Reading substitutions in a minibinder against a Roseateles response regulator

A phenylalanine sits on a loop just past one of the target's helices, flanked by acidic residues, and it makes a handy landmark for this site. The target is a response regulator from an unclassified Roseateles, possibly just one domain of it, and the binder is an 81-residue minibinder with two helices. Every structure and binding outcome here comes from a model, and none is measured.

Target: MDEGLSVHRPSVAQLEPGCVHSLEPQKTAISARRSLLGLRHHGRHCWPRLGVNMAKKILIVEDQEEIRELIRVTLEFDDYEIHEAANGTEGLAQAQRLRPDLMLLDVMMPGGLNGLEVCQKVKADAGLKRTKVVLLTARGQEADKQAGAKAGADEYLIKPFSPLELMKVISKVIR

Starting binder: QEFFDFSADAAEIFERYRQFVRQQGDFFPIFAEKFARRYGRRSGARDARRLARRLRALRRRLVRLYRRVLLRQLEEVLRRQ

Structure prediction before any mutation:
Amino acid sequence: MDEGLSVHRPSVAQLEPGCVHSLEPQKTAISARRSLLGLRHHGRHCWPRLGVNMAKKILIVEDQEEIRELIRVTLEFDDYEIHEAANGTEGLAQAQRLRPDLMLLDVMMPGGLNGLEVCQKVKADAGLKRTKVVLLTARGQEADKQAGAKAGADEYLIKPFSPLELMKVISKVIR
Amino acid sequence: QEFFDFSADAAEIFERYRQFVRQQGDFFPIFAEKFARRYGRRSGARDARRLARRLRALRRRLVRLYRRVLLRQLEEVLRRQ
Repeated sequence: MDEGLSVHRPSVAQLEPGCVHSLEPQKTAISARRSLLGLRHHGRHCWPRLGVNMAKKILIVEDQEEIRELIRVTLEFDDYEIHEAANGTEGLAQAQRLRPDLMLLDVMMPGGLNGLEVCQKVKADAGLKRTKVVLLTARGQEADKQAGAKAGADEYLIKPFSPLELMKVISKVIR
Repeated sequence: QEFFDFSADAAEIFERYRQFVRQQGDFFPIFAEKFARRYGRRSGARDARRLARRLRALRRRLVRLYRRVLLRQLEEVLRRQ
């Protein structure tokens, strides 16, 4: 579905071939210096350091594809790097590899690890200290929020959730 | 016992649906602003109507997805008796 947008434009470098900016000043001596000084020439103001603007990583751990799709569509136009896992075991493995900024983690998942167990393991992992965990809970399990708090969850989102609820919770737990 | 839990679960799911319906007017402008910010930079050049059509299609997709998720949850609650 994303192919409909004009997403594969040439790099920006193609936008100004031979611009009057006339920078190759003096190209001979400057080109050698440029390899060393280029960063200093512009880095002070125009361009923030690249690492500071990296997209936040969100890992969705949810076995129901429709819920993963609802989350993806809701966040499609934000600058997040979205990753997905369909079960708790893969979710934990991906969390350890990716070190995401946020996990959206379903509590009730069939098979191996459930969401409370994954949350507990994530919060006990020193390499994941900055990972925030939002548990996705069903309404009939409201009484189990205490279990999520004991596992270390940062916030909760009750299914079915609206786009507003999702965006609000995400903005609350990540900057 | 199970009977009581069933009724409360169904009522809460219906309330979540009513809330979603009421909130559509609130989230669409936010969603549209994000869409325009992402794609409006160059496209504001010539084709605002095409962008508007795409935004409406995405809104409809969101509504359909939400309804499918909600209906599946309701079906599960009803199946448990």

That landmark is target F77. The site also takes in the helix from target E66 to T74 and the stretch from target I158 to E165. Each round makes a pair of substitutions in the incumbent, meaning the best design so far, and is compared with it.

Round 1, L65Y+Q73N, seems to hurt predicted binding badly. Binder L65 rests against target E69, L70 and V73, while binder Q73 only grazes target K159 and P160. The variant has no reliable pose to inspect, but a tyrosine may be too bulky for the leucine's place.

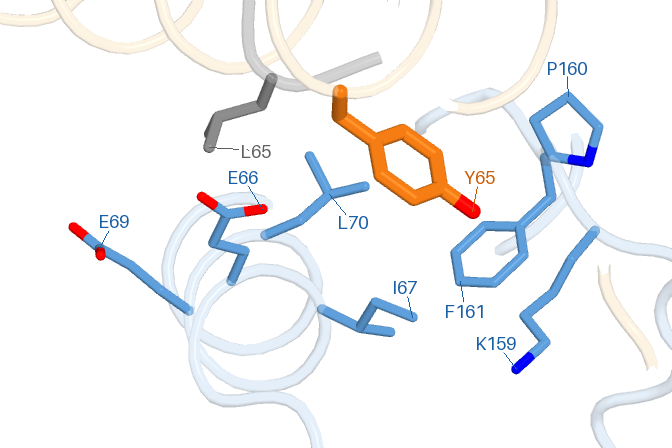
L65Y near target E69, L70 and P160, with the old side chain gray, the new one orange and target residues blue. These views use one predicted model apiece and draw its polar contacts as dashes; the text counts only contacts that most of the models share.

In round 2, the F31V+L58Q variant is a predicted affinity-reducing change. Binder V31 keeps the phenylalanine's contact with target F77 but loses T74. Binder Q58 still touches F77 and adds a hydrogen bond to the target's V73 backbone. The pose shifts, and the new bond may not repay the loss of nonpolar surface.

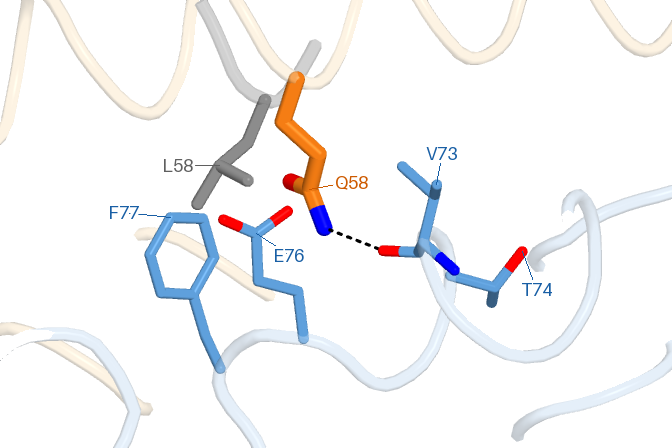
L58Q with target V73, T74, E76 and F77.

According to the structural model, round 3's R16K+F27V decreases binding. Binder R16 lies on target P160, hydrogen-bonds to the I158 and P160 backbone, and forms a salt bridge with E165. Lysine, lacking the branched guanidinium group, keeps only the salt bridge. Binder V27 holds target L164 but gives up P163, so either substitution could be responsible.

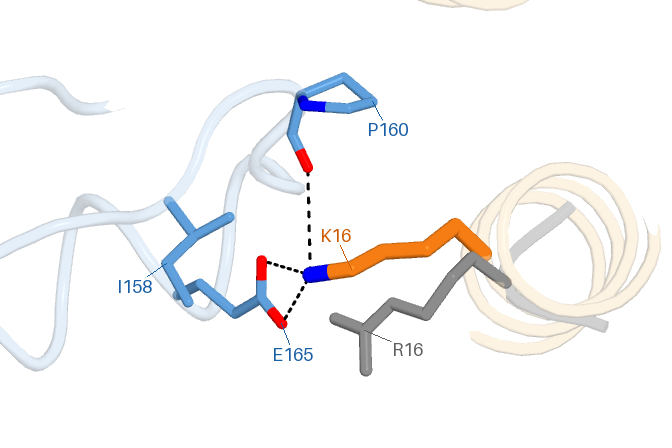
R16K with target I158, P160 and E165.

Round 4 brings K34H+R54V, which is expected to weaken the complex greatly. Binder K34 forms a salt bridge with target D78, which a shorter, mostly neutral histidine would struggle to keep. Binder R54 has no lasting target contact. The model cannot place the variant with confidence, so the salt bridge is only a suspect.

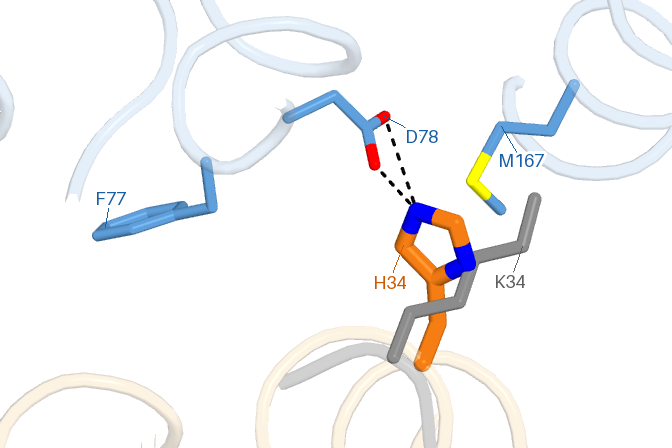
K34H near target F77, D78 and M167.

Round 5, Q23E+L70Y, seems to help predicted binding. Binder E23 keeps the glutamine's hydrogen bond to target S162 and its contact with L164. Binder Y70 rests on target P160 as the leucine did, and binder R16 gains contact with target I158. Aromatic rings pair well with proline, which may contribute, but the contacts change too little to say. This becomes the incumbent.

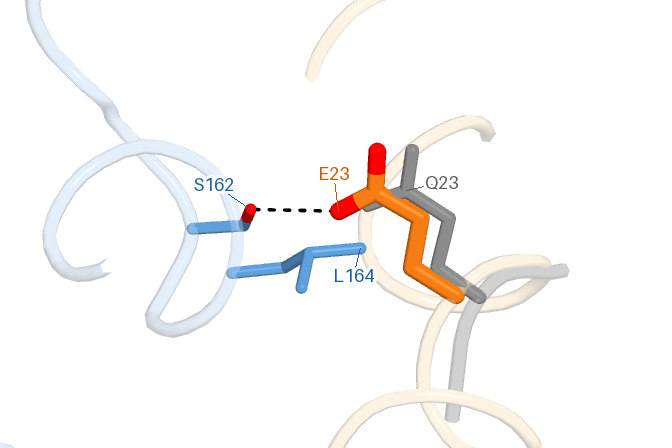
Q23E with target S162 and L164.

In round 6, F31L+R61Q is modelled as affinity-reducing. Binder position 31 goes from lying against target T74 to merely brushing T74 and F77. Binder Q61 still touches target V73 but trades the salt bridge to E69 for a hydrogen bond, and binder Y70 loses target P160. Any of these could account for the drop.

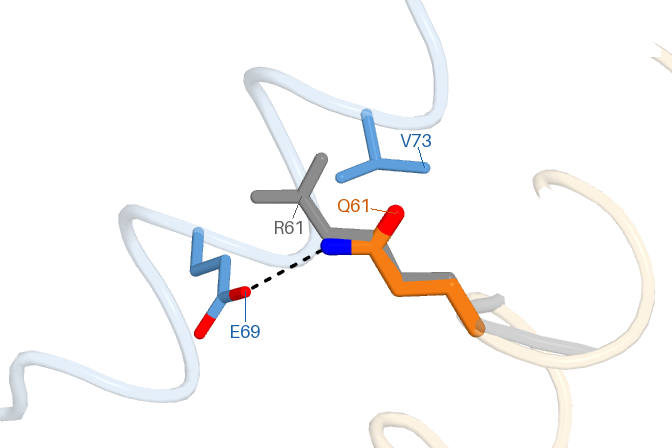
R61Q with target E69 and V73.

The model has round 7's K34F+L62D decreasing binding sharply, with no dependable pose. Binder F34 cannot form a salt bridge with target D78, and binder D62 puts a charge where leucine lay against target V73 and P163. Burying a carboxylate among nonpolar groups is usually costly, so both substitutions are plausible causes.

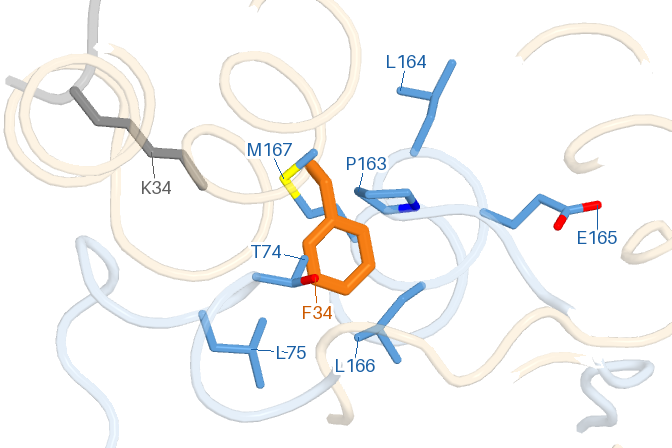
K34F near target T74, L164 and M167.

Round 8, R16Q+L62Q, is expected to weaken the complex severely, again without a trustworthy pose. At binder position 16, glutamine removes the charge that pairs with target E165. At binder position 62, it brings a polar amide to target V73 and P163. Both polar replacements of L62 fare badly, suggesting a nonpolar requirement, though each has a disruptive partner.

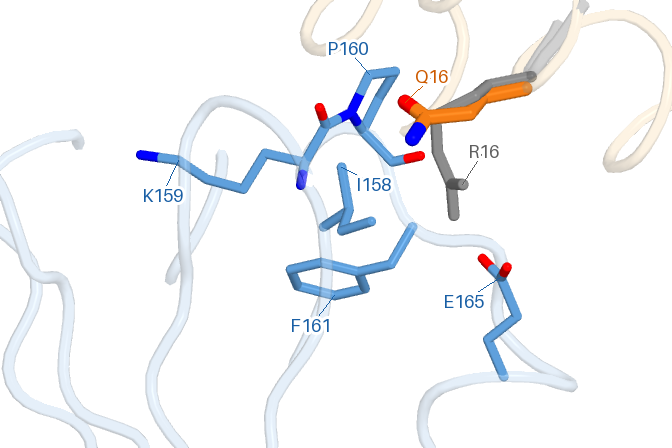
R16Q near target I158, P160 and E165.

Round 9, R16A+E76K, seems to hurt binding in the prediction. Binder A16 loses the arginine's backbone hydrogen bonds and salt bridge, and only skims target R139 and P160. Binder position 76 goes from no regular contact to a faint touch on target Q64. The missing arginine is the likelier cause, consistent with the lysine and glutamine variants.

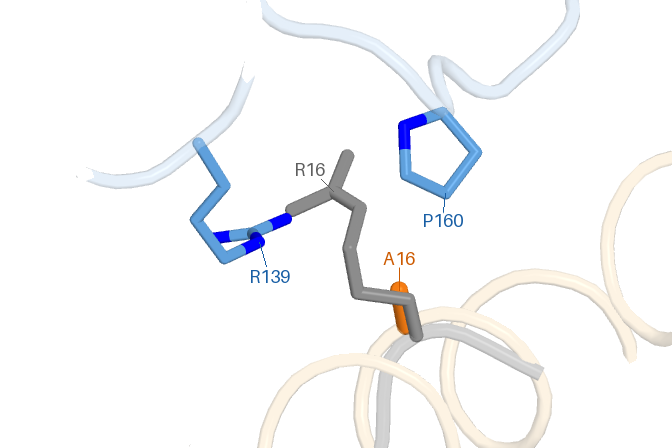
R16A with target R139 and P160.

In round 10, the F35W+Y66L variant is a strongly affinity-reducing change in the model. Binder W35 sits on target F77 just as phenylalanine did. Binder position 66 leaves target P160, F161 and S162 for L70 and P163, while binder R38 gains a salt bridge with target D79. These contacts do not explain so large a drop.

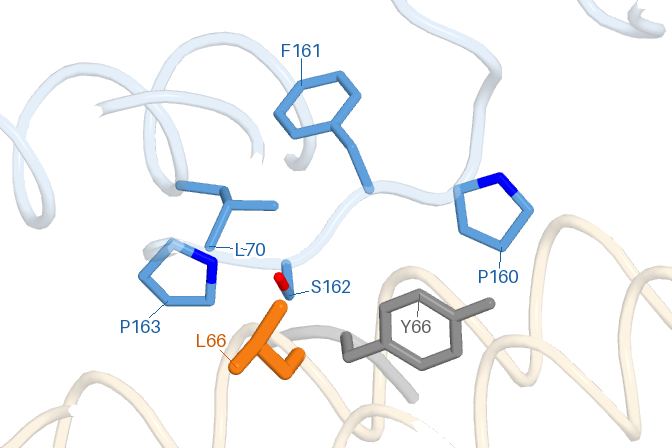
Y66L with target L70 and P160 through P163.

According to the model, round 11's E12K+L65V leaves binding about the same, so the incumbent stays. Binder position 12 loses only a marginal touch on target R139. Binder V65 keeps target E69 and L70 but lets go of V73, and binder R68 loses its salt bridge with target E66. Position 65 apparently accepts a smaller aliphatic residue more readily than round 1's tyrosine.

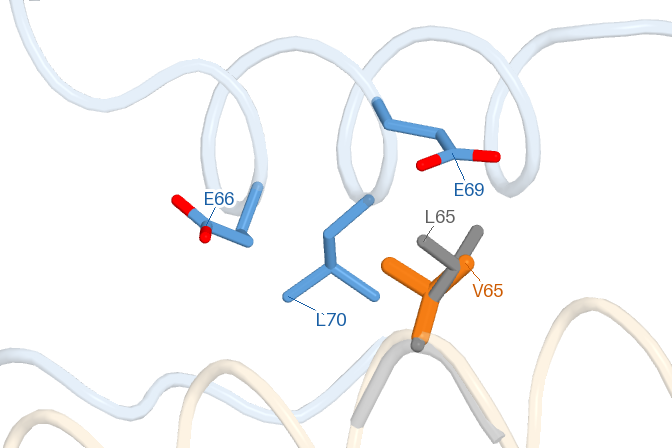
L65V with target E66, E69 and L70.

Round 12, L58Y+L71Q, is expected to strengthen the complex greatly. Binder L58 touches only target F77, whereas tyrosine spreads across V73, E76 and F77 and hydrogen-bonds to the V73 backbone. Binder position 71 has no steady contact either way. The pose shifts, bringing binder F14 onto target P10, binder F31 onto target P163, and binder Y66 into a hydrogen bond with target T74.

Glutamine at binder position 58 also bonded to that backbone in round 2, so the ring's broader coverage is a likelier explanation than the bond alone, although L71Q may contribute. This is the new incumbent.

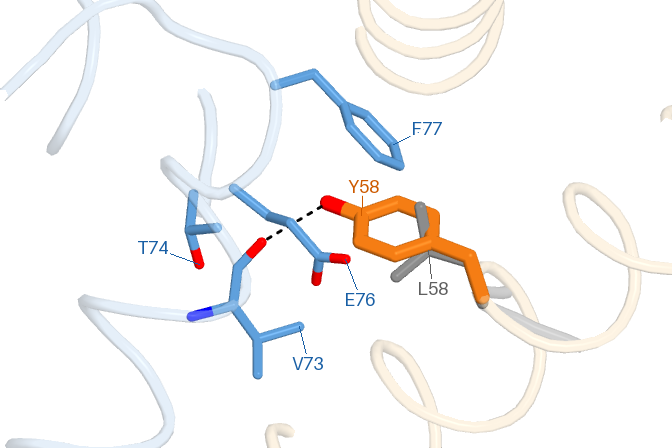
L58Y with target V73, T74, E76 and F77.

Round 13, D26E+V69Q, seems to matter little for predicted binding and is not kept. The longer binder E26 settles against target L164. Binder Q69 keeps target L70, swaps E66 for P160 and hydrogen-bonds to the F161 backbone. The pose shifts and binder F14 leaves target P10, so gains and losses may cancel.

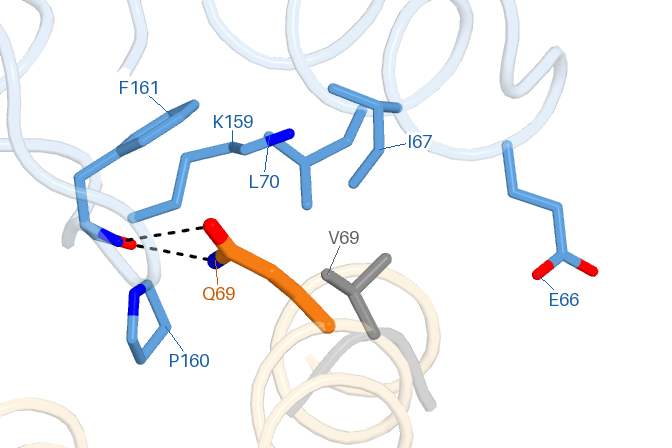
V69Q with target L70, P160 and F161.

In round 14, F20V+V69A is computed to be strongly affinity-reducing, and the binder adopts a different pose. Binder position 20 leaves target P163 for F161 and S162, while binder A69 keeps target E66 and L70 and adds I67. Losing the ring against P163 may unseat the binder, but the smaller residue at 69 could share the blame.

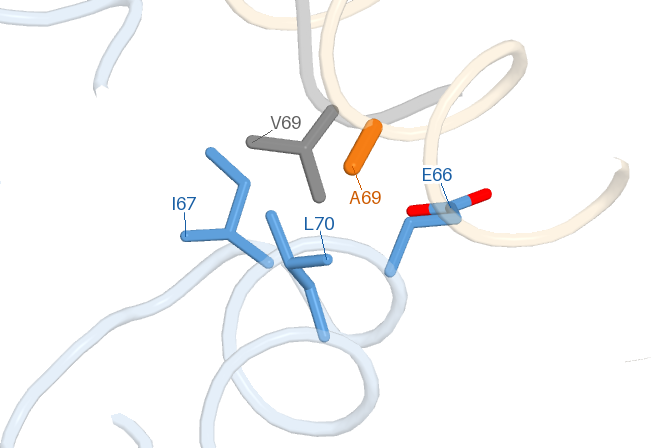
V69A with target E66, I67 and L70.

According to the structural model, round 15's E33P+Y66A decreases binding. Binder Y66 touches target L70, S162 and P163 and hydrogen-bonds to T74, whereas alanine scarcely reaches L70. The pose shifts, and binder F27 and F31 come off target P163. Binder P33 makes no lasting contact, but proline can distort a helix, so the tyrosine need not be the cause.

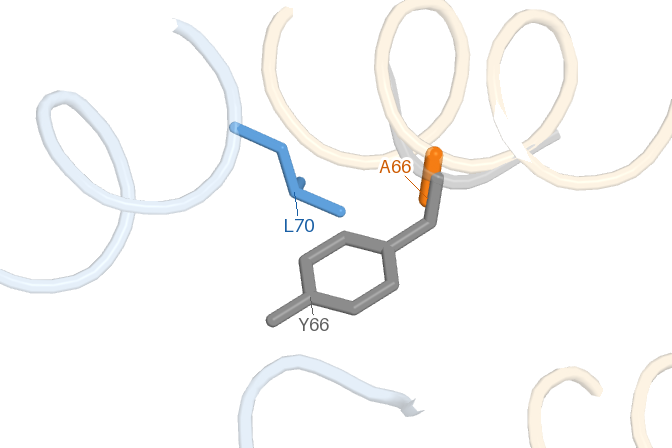
Y66A with target L70.

Round 16, F27L+R68K, is expected to weaken the complex. Binder L27 retains target P163 and L164, and binder K68 touches target E66 without the salt bridge. As the pose shifts, binder F31 loses target P163 and binder Y58 loses target E76. Round 11 tolerates losing that salt bridge, which, together with round 3, points tentatively to the ring at 27.

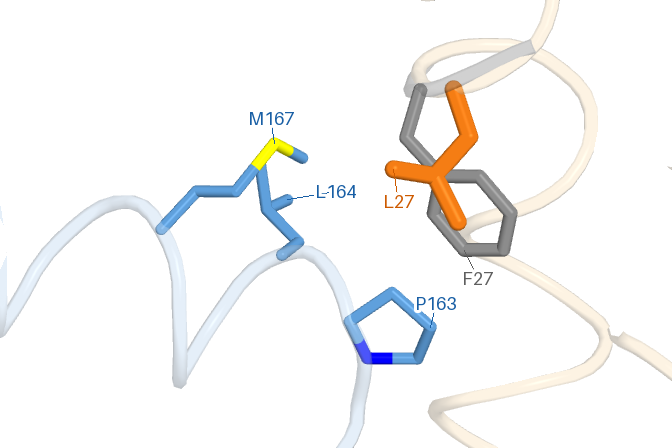
F27L with target P163, L164 and M167.

Round 17, F3W+A11L, seems not to matter much for predicted binding, and the incumbent stands. Neither binder position has a steady target contact before or after, so the added bulk presumably has little to act on. A shift in pose puts binder Y70 against target F161 but also brings binder R16 near the like-charged target R139.

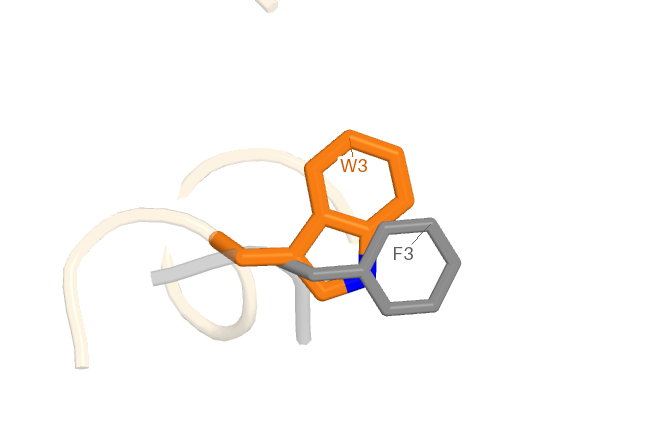
F3W, with no target residue close enough to be drawn.

In round 18, F31L+Y66S is modelled as roughly affinity-neutral and is not carried forward. Binder L31 keeps target M167 but loses T74 and P163. Binder S66 loses the hydrogen bond to target T74 and only grazes L70 and P163, with the pose shifting. The contacts do not explain this tolerance, which cautions against blaming these positions alone for earlier losses.

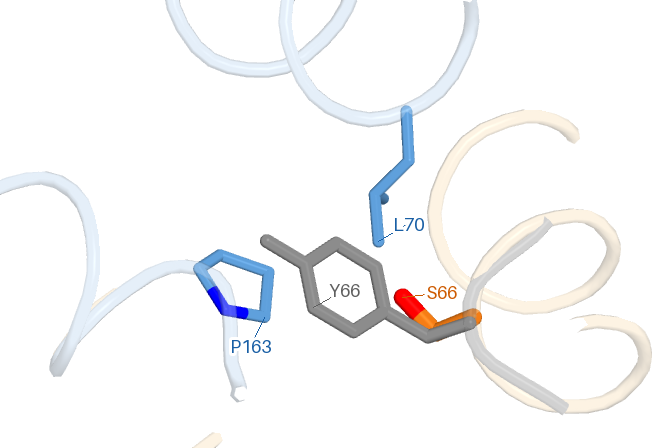
Y66S with target L70 and P163.

The best design overall is the one from round 12, carrying Q23E+L58Y+L70Y+L71Q. It is predicted to bind far better than the start, with a confidently modelled interface.

Final binder: QEFFDFSADAAEIFERYRQFVREQGDFFPIFAEKFARRYGRRSGARDARRLARRLRAYRRRLVRLYRRVYQRQLEEVLRRQ

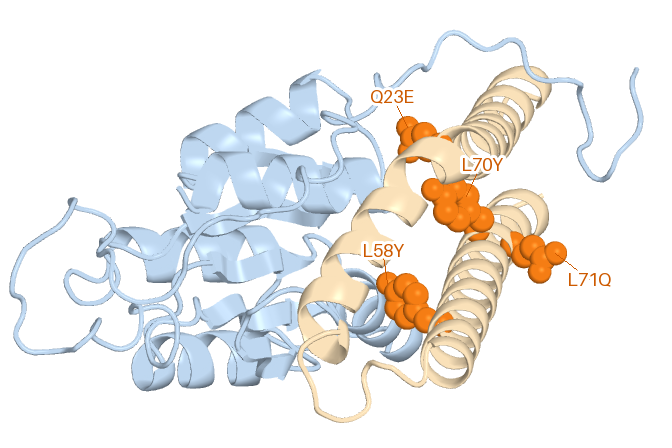
The final complex, with the target pale blue, the binder pale orange and side chains that differ from the start as orange spheres.

So what does this target want? The predictions favor aromatic cover around target V73 and F77, particularly tyrosine at binder 58, alongside binder F35 and Y39. Along target P160 to L164, they favor keeping binder F20 and F27, with E23 bonding to target S162 and Y70 on target P160. They also favor arginine at binder 16, where it reaches both the target's backbone and E165, and positive charges at binder 34 and 61, facing target D78 and E69.

Binder 62 appears to need a nonpolar side chain, and 65 a modest aliphatic one. Binder F31 and Y66 make broad contacts, yet can shrink together at little predicted cost. The things to avoid are polar residues at 62, tyrosine at 65, smaller residues at 20 and 27, and any of the tested replacements for R16 or K34. Since substitutions always come in pairs here, each of these preferences remains an inference.